# Minibinder mutations against a bacterial nuclear transport factor 2 family protein

Target: MPPPKDAVAPLSTGGKEAYKVNLDEATRLATRHQDTYNGDFERYGDLYAEDYEGYRPGQGTSSGKAEMLALEQRATSACPDRKTKVLRVLAGEGAWFGIEELWEGTNTGGDEMFGSPGTKVAVYAFTLYEVKDGRFARAIVWTGRPHPGDGIRG

Starting minibinder: EEEVEVDSEEEIIDFVEDVIDDVLEKMEEEGEDTDNLPPYALEAIYDRIFVMKNMREAIRFLEQALKKRGIKFQIVDLDDD

A model of the two together, with the target as the first chain:
Amino acid sequence: MPPPKDAVAPLSTGGKEAYKVNLDEATRLATRHQDTYNGDFERYGDLYAEDYEGYRPGQGTSSGKAEMLALEQRATSACPDRKTKVLRVLAGEGAWFGIEELWEGTNTGGDEMFGSPGTKVAVYAFTLYEVKDGRFARAIVWTGRPHPGDGIRG
Amino acid sequence: EEEVEVDSEEEIIDFVEDVIDDVLEKMEEEGEDTDNLPPYALEAIYDRIFVMKNMREAIRFLEQALKKRGIKFQIVDLDDD
């Protein structure tokens, strides 16, 4: 059951003494996220729990692991040179962490989801991940509008 | 589909501070400690920031505004490599 656009279930705090993702662990997970996405996509899915659920408030949609990976494969087909760069890692007081990242690719595949065909496109994103048993169990994902790559203002 | 149209730097700062203050007020009404932002508070903030036209700039002001209010969070920049 996907949550409504304006009402999402809170990420778990896990009760007392629950597992906490400290900054070092958050950094390690963020780095694995970046590195597998960019250079070892076959292992990217290993970061995600089998019952993973990602929620996108802007679209009001939820997706499981298979749907998430299909979207990333669509991104790979549209932009074979796609890469993400984790810009910042945020940690708090629970079994969750956040990443701020800039995704870039050249839309040679012509999928208009990724901007004008044939152009370089960038998408800024922030993701809150809930971690369970060392894997991403749940996420809330915000993406900005696609924009031209480096150095252009809209 | 809607996007918040906030154009000037001053307007962006004011909007970000209003968002933070709204969330903190709600936390206080619930009896929550405001020294740290739990995930639901961050979610409430980011929901309102990401509909902004100048969302990346707003996020930078968000960090400054949170620090100004003494709210504790841990961030590490990875973007120098």

All structures and mutational effects were computed, not determined by experiment.

## Glu63 to Arg and Val76 to Met

When Glu63 to Arg and Val76 to Met were modeled together, the complex was stabilized, and both were carried forward. In the binder's third helix, Glu63 had paired with target Arg88; Arg63 formed a salt bridge with target Glu100 instead, despite lying near Arg88's like charge. On the binder's strand, Met76 kept valine's contact with target Leu23 and backbone hydrogen bond to Val89, but stopped packing against Val89. Neither mutation could be credited alone.

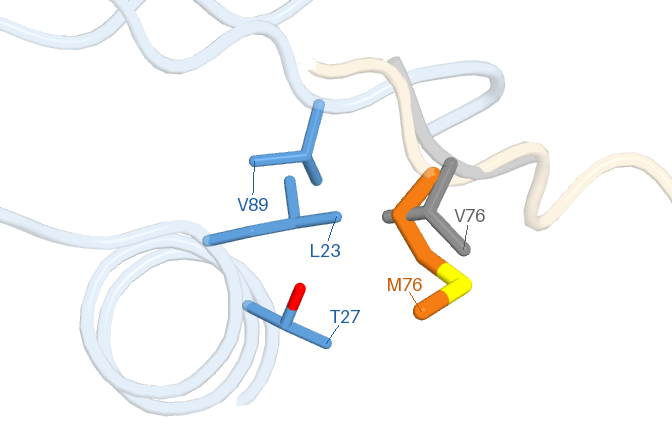
Val76 to Met near target Leu23, Thr27 and Val89, with the old side chain gray, the new one orange and target residues blue. Each close-up shows one of several predicted models, with close polar atoms joined by dashes; the description keeps to bonds found in a majority of the models.

## Leu78 to Val

In the Leu78 to Val variant, the predicted interaction was greatly weakened. This loop residue, just past the strand, still touched target Val86 and Val89 and added Leu87. However, binder Asp79 lost its backbone hydrogen bond to Leu87, suggesting that valine shifted the loop.

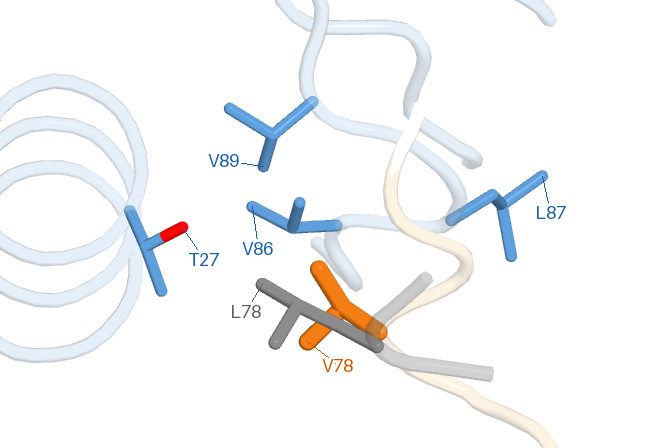
Leu78 to Val near target Val86, Leu87 and Val89.

## Gln74 to Leu

The Gln74 to Leu variant lost much predicted strength against the incumbent. The strand's backbone hydrogen bond to target Ala91 survived, but glutamine's contact with target Leu23 disappeared. Farther along, binder Asp79 lost its backbone bond, so the branched side chain may have unsettled the strand.

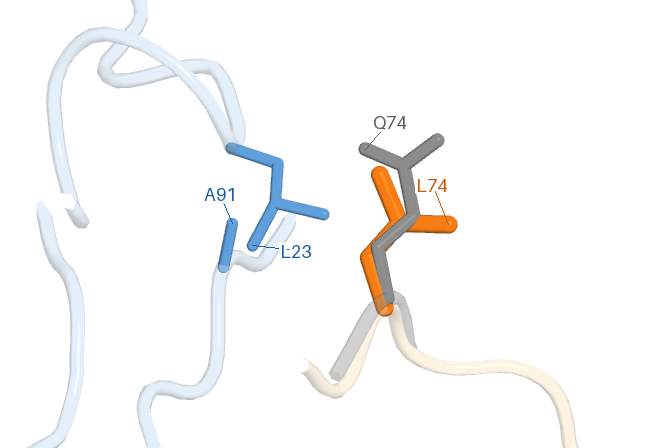
Gln74 to Leu near target Leu23 and Ala91.

## Gln74 to Glu

Gln74 to Glu was expected to leave binding about as it was, and was not adopted. Glutamate, nearly glutamine's shape, retained the contact with target Leu23 and the bond to Ala91. Shape apparently mattered more than charge here.

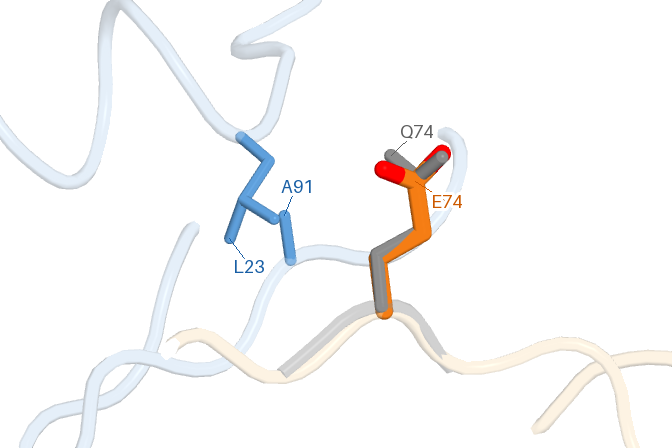
Gln74 to Glu near target Leu23 and Ala91.

## Phe73 to Tyr and Gln74 to Ser

According to the structural model, Phe73 to Tyr with Gln74 to Ser decreased binding. Tyr73, in the loop before the strand, touched target Leu90 as phenylalanine had, and Ser74 still engaged target Leu23 and Ala91. The contacts neither explained the loss nor singled out a mutation.

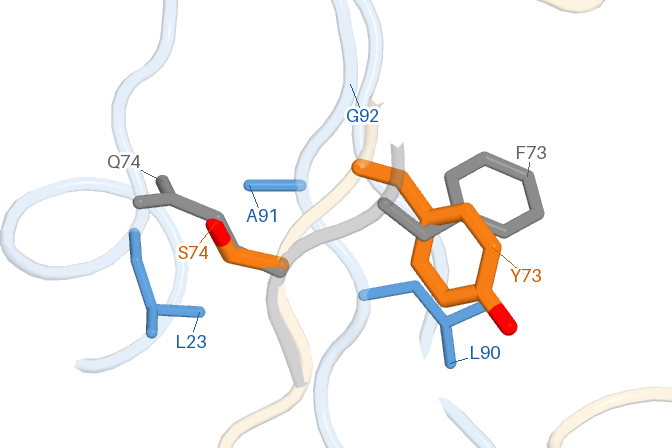
Phe73 to Tyr and Gln74 to Ser near target Leu23, Leu90 and Ala91.

## Tyr46 to Val

When Tyr46 to Val was modeled, the complex was stabilized, making this design the incumbent. Valine, in the second helix, kept tyrosine's contacts with target Phe126 and Trp142. Binder Leu42 and Asp47 newly packed against those respective rings, while Phe50 gave up target Tyr124, Phe126 and Thr143 and reached Gly58. A smaller side chain may have let the helix settle closer.

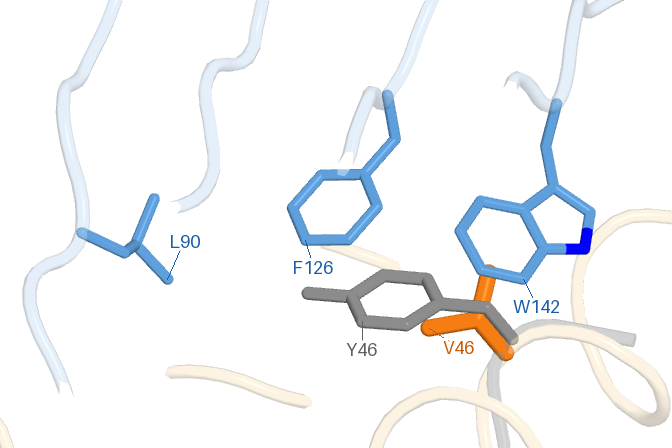
Tyr46 to Val near target Phe126 and Trp142.

## Glu3 to Trp and Ile75 to Met

In the variant combining Glu3 to Trp and Ile75 to Met, the computed interaction was much weaker. Near the N-terminus, Trp3 reached target Arg145, where glutamate had no persistent contact in the incumbent. Met75, on the strand, lay against target Arg88 as isoleucine had. Binder Leu42 lost target Phe126, but the contacts hardly explained so large a drop.

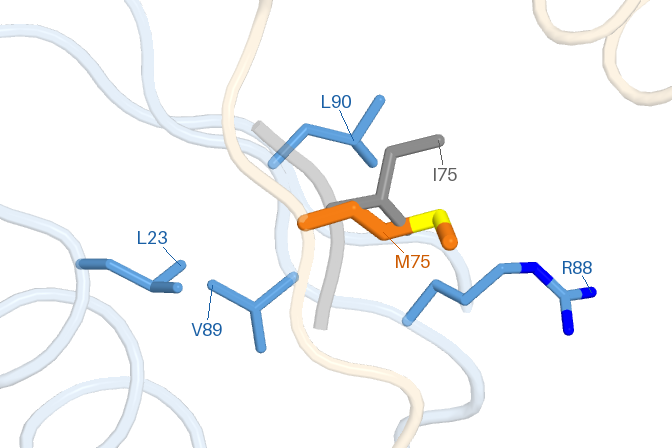
Ile75 to Met near target Arg88, Val89 and Leu90.

## Ile75 to Met

The variant with only Ile75 to Met lost predicted strength against the incumbent. It again touched target Arg88, and binder Leu42 again lost target Phe126. Isoleucine's beta branching may support the strand better. The milder loss implied that Trp3 had added a cost of its own.

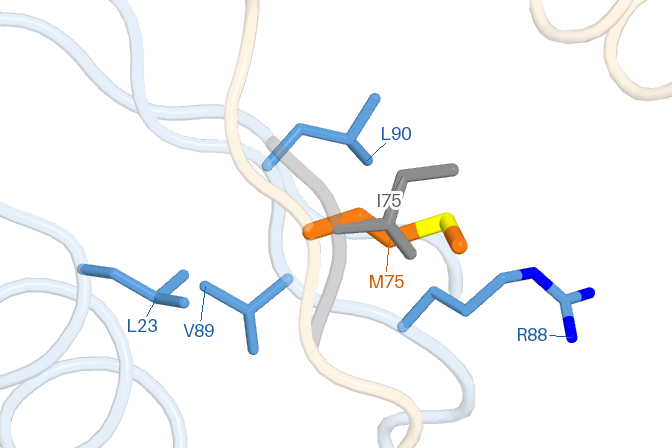
Ile75 to Met near target Leu23, Arg88 and Leu90.

## Leu78 to Ala

Leu78 to Ala was expected to weaken binding sharply. Alanine kept the backbone bond to target Leu87 and touched that residue, but lost leucine's contact with Val86, probably being too short. Binder Asp79 also lost its backbone bond.

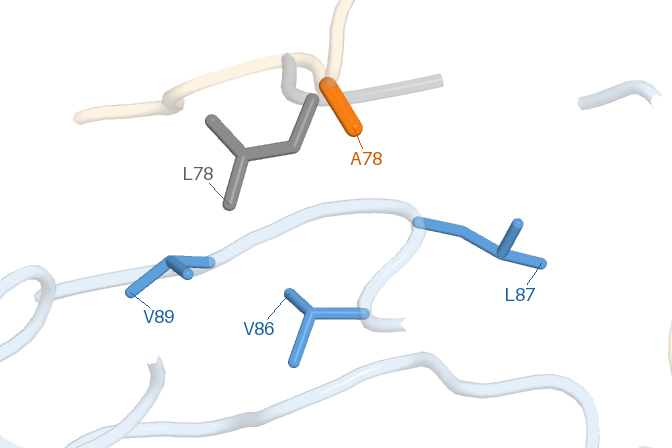
Leu78 to Ala near target Val86, Leu87 and Val89.

## Leu78 to Trp

According to the model, Leu78 to Trp decreased binding, though less than alanine had. The ring retained target Val86 and added Thr27, Leu87 and Val89. Its bulk may have displaced the binder, since Asp79 lost its backbone bond, and Leu42 and Met55 lost target Phe126.

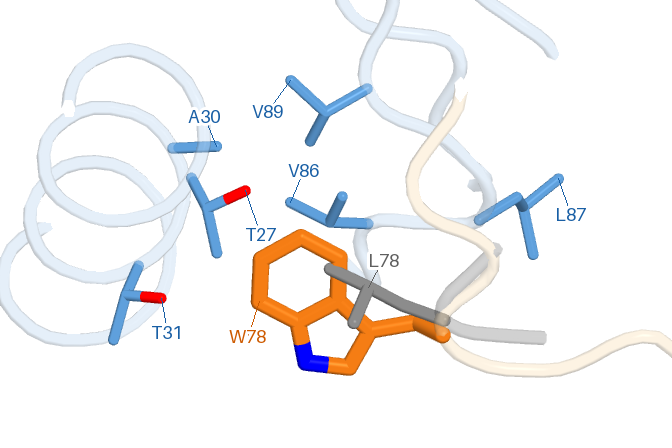
Leu78 to Trp near target Thr27, Val86, Leu87 and Val89.

## Leu78 to Ile

When Leu78 to Ile was modeled, the complex was strongly destabilized. Isoleucine kept target Val86 and gained Leu87 and Val89, yet binder Asp79 stopped packing against Leu87. Every substitution so far had disturbed Asp79, suggesting that leucine's particular shape seated this loop.

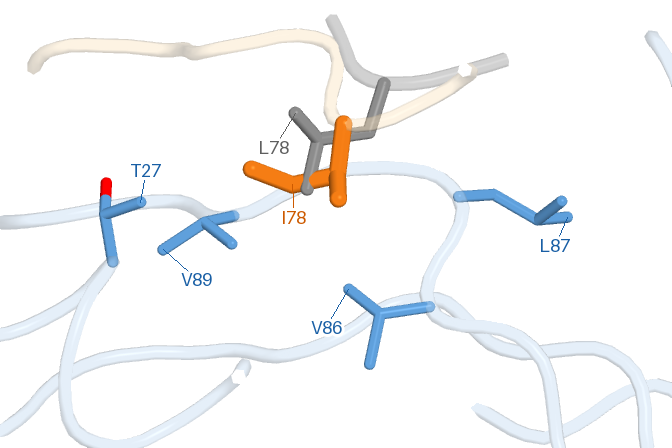
Leu78 to Ile near target Val86, Leu87 and Val89.

## Met76 to Ser

In the Met76 to Ser variant, the predicted interaction was severely weakened. Serine held neither methionine's contact with target Leu23 nor its backbone bond to Val89, and binder Asp79's backbone bond went too. A nonpolar side chain here probably anchored the strand pairing.

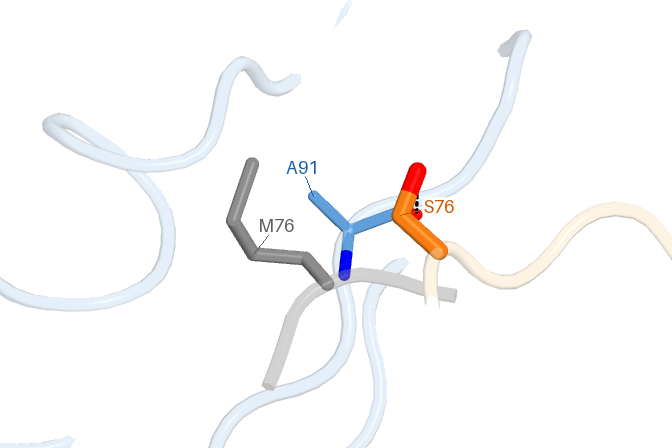
Met76 to Ser near target Ala91, with the old binder superimposed on the new pose.

## Glu3 to Ala and Leu78 to Lys

The variant with Glu3 to Ala and Leu78 to Lys fell far below the incumbent in predicted strength. It could not be placed reliably on the target, so its contacts were unknown. Glu3 had lacked a lasting partner, whereas Leu78 had touched target Val86; a charge on that nonpolar patch was the likelier, though unproven, cause.

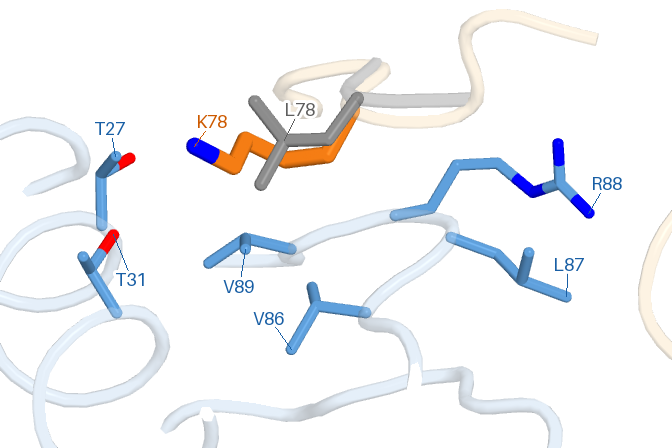
Leu78 to Lys near target Val86, Leu87, Arg88 and Val89.

## Leu37 to Phe

Leu37 to Phe was expected to leave binding essentially unchanged, and was not kept. In the loop before the second helix, leucine had grazed target Trp96, and phenylalanine only brushed Glu93. The position seemed too peripheral to matter much.

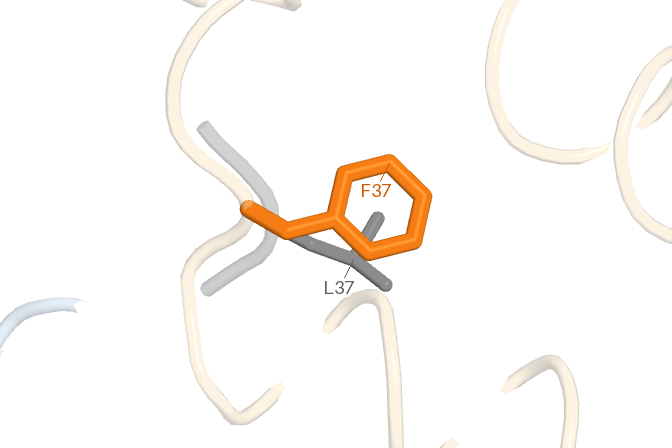
Leu37 to Phe, with no target residue near enough to draw.

## Val46 to Ile and Asp81 to Asn

According to the model, Val46 to Ile with Asp81 to Asn left binding largely unaffected, and the incumbent stayed. Isoleucine met target Phe126 and Trp142 as valine had, while neither C-terminal residue engaged the target consistently. Binder Leu42 lost Phe126 without evident cost, so that contact was probably dispensable.

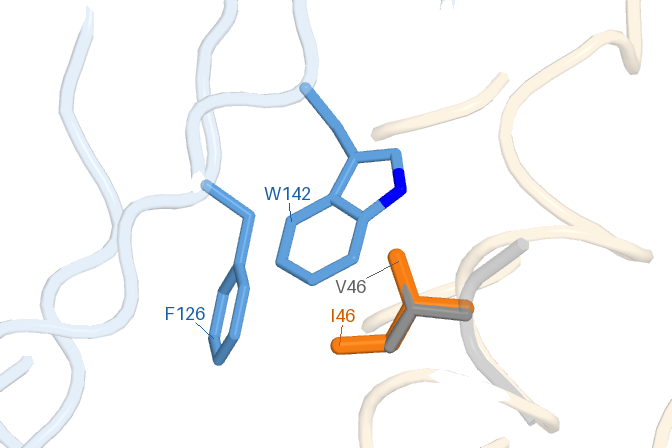
Val46 to Ile near target Phe126 and Trp142.

## Arg56 to Lys and Arg63 to His

When Arg56 to Lys and Arg63 to His were modeled, the complex was greatly destabilized. In the third helix, Lys56 kept target Tyr124 and escaped arginine's close approach to target Arg88, though binder Arg60 now neared that charge. His63 still touched Arg88 but lost target Leu90 and the Glu100 salt bridge. Shorter and mostly neutral, histidine plausibly explained the drop, but it was not tested alone.

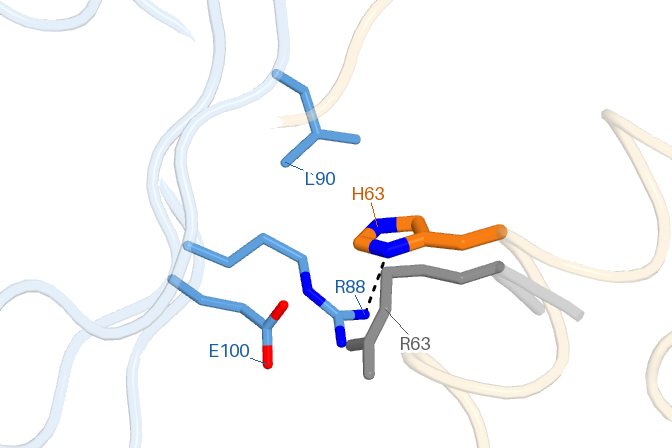
Arg63 to His near target Arg88, Leu90 and Glu100.

## Ile59 to Met

In the Ile59 to Met variant, the predicted interaction was strengthened, and the mutation was kept. Methionine, in the third helix, touched target Glu100, Tyr124 and Phe126, as isoleucine had. Binder Phe50 left target Gly58 and regained Tyr124, Ala125 and Phe126, while binder Met55 lost Phe126 and Trp142. The flexible side chain may have let this aromatic patch repack more snugly.

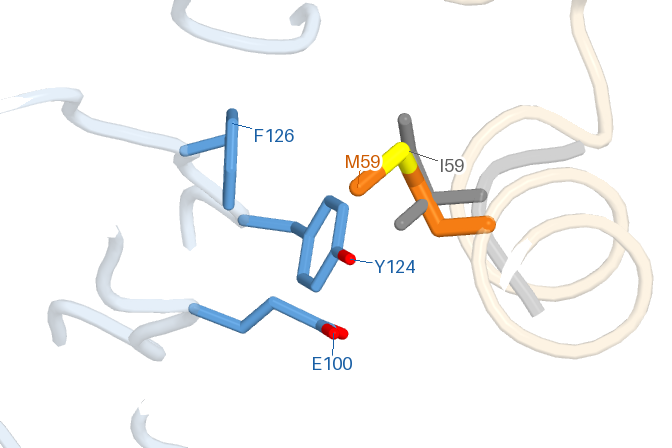
Ile59 to Met near target Glu100, Tyr124 and Phe126.

## What the target wants from a binder

The best design carried Tyr46 to Val, Ile59 to Met, Glu63 to Arg and Val76 to Met. It was predicted to bind far better than the starting design, with a confidently modeled interface.

Final sequence: EEEVEVDSEEEIIDFVEDVIDDVLEKMEEEGEDTDNLPPYALEAIVDRIFVMKNMREAMRFLRQALKKRGIKFQIMDLDDD

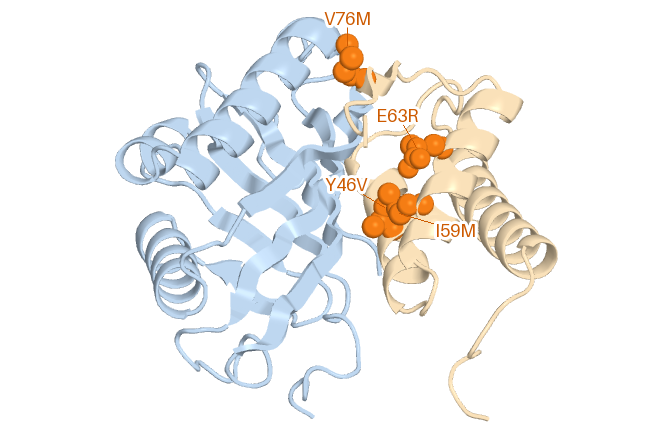
The final complex, with the target pale blue, the binder pale orange and the mutated side chains as orange spheres.

The predictions favored nonpolar helix faces over target Tyr124, Phe126 and Trp142: compact Val or Ile at binder position 46 and flexible Met at 59, alongside the untested Leu42, Phe50 and Met55. Among charged residues, they favored Arg63 reaching target Glu100, although it was only changed in combination, while binder Asp77 and Asp79 complemented target Arg88 and Lys85.

They also favored an intact run of backbone hydrogen bonds to target Leu87, Val89 and Ala91, supported by binder Gln or Glu at 74, Ile at 75, a nonpolar residue such as Met at 76, and Leu at 78. They argued against Leu at 74, Met at 75, Ser at 76, Trp at 3 and every tested replacement of Leu78, even those that touched more of the target.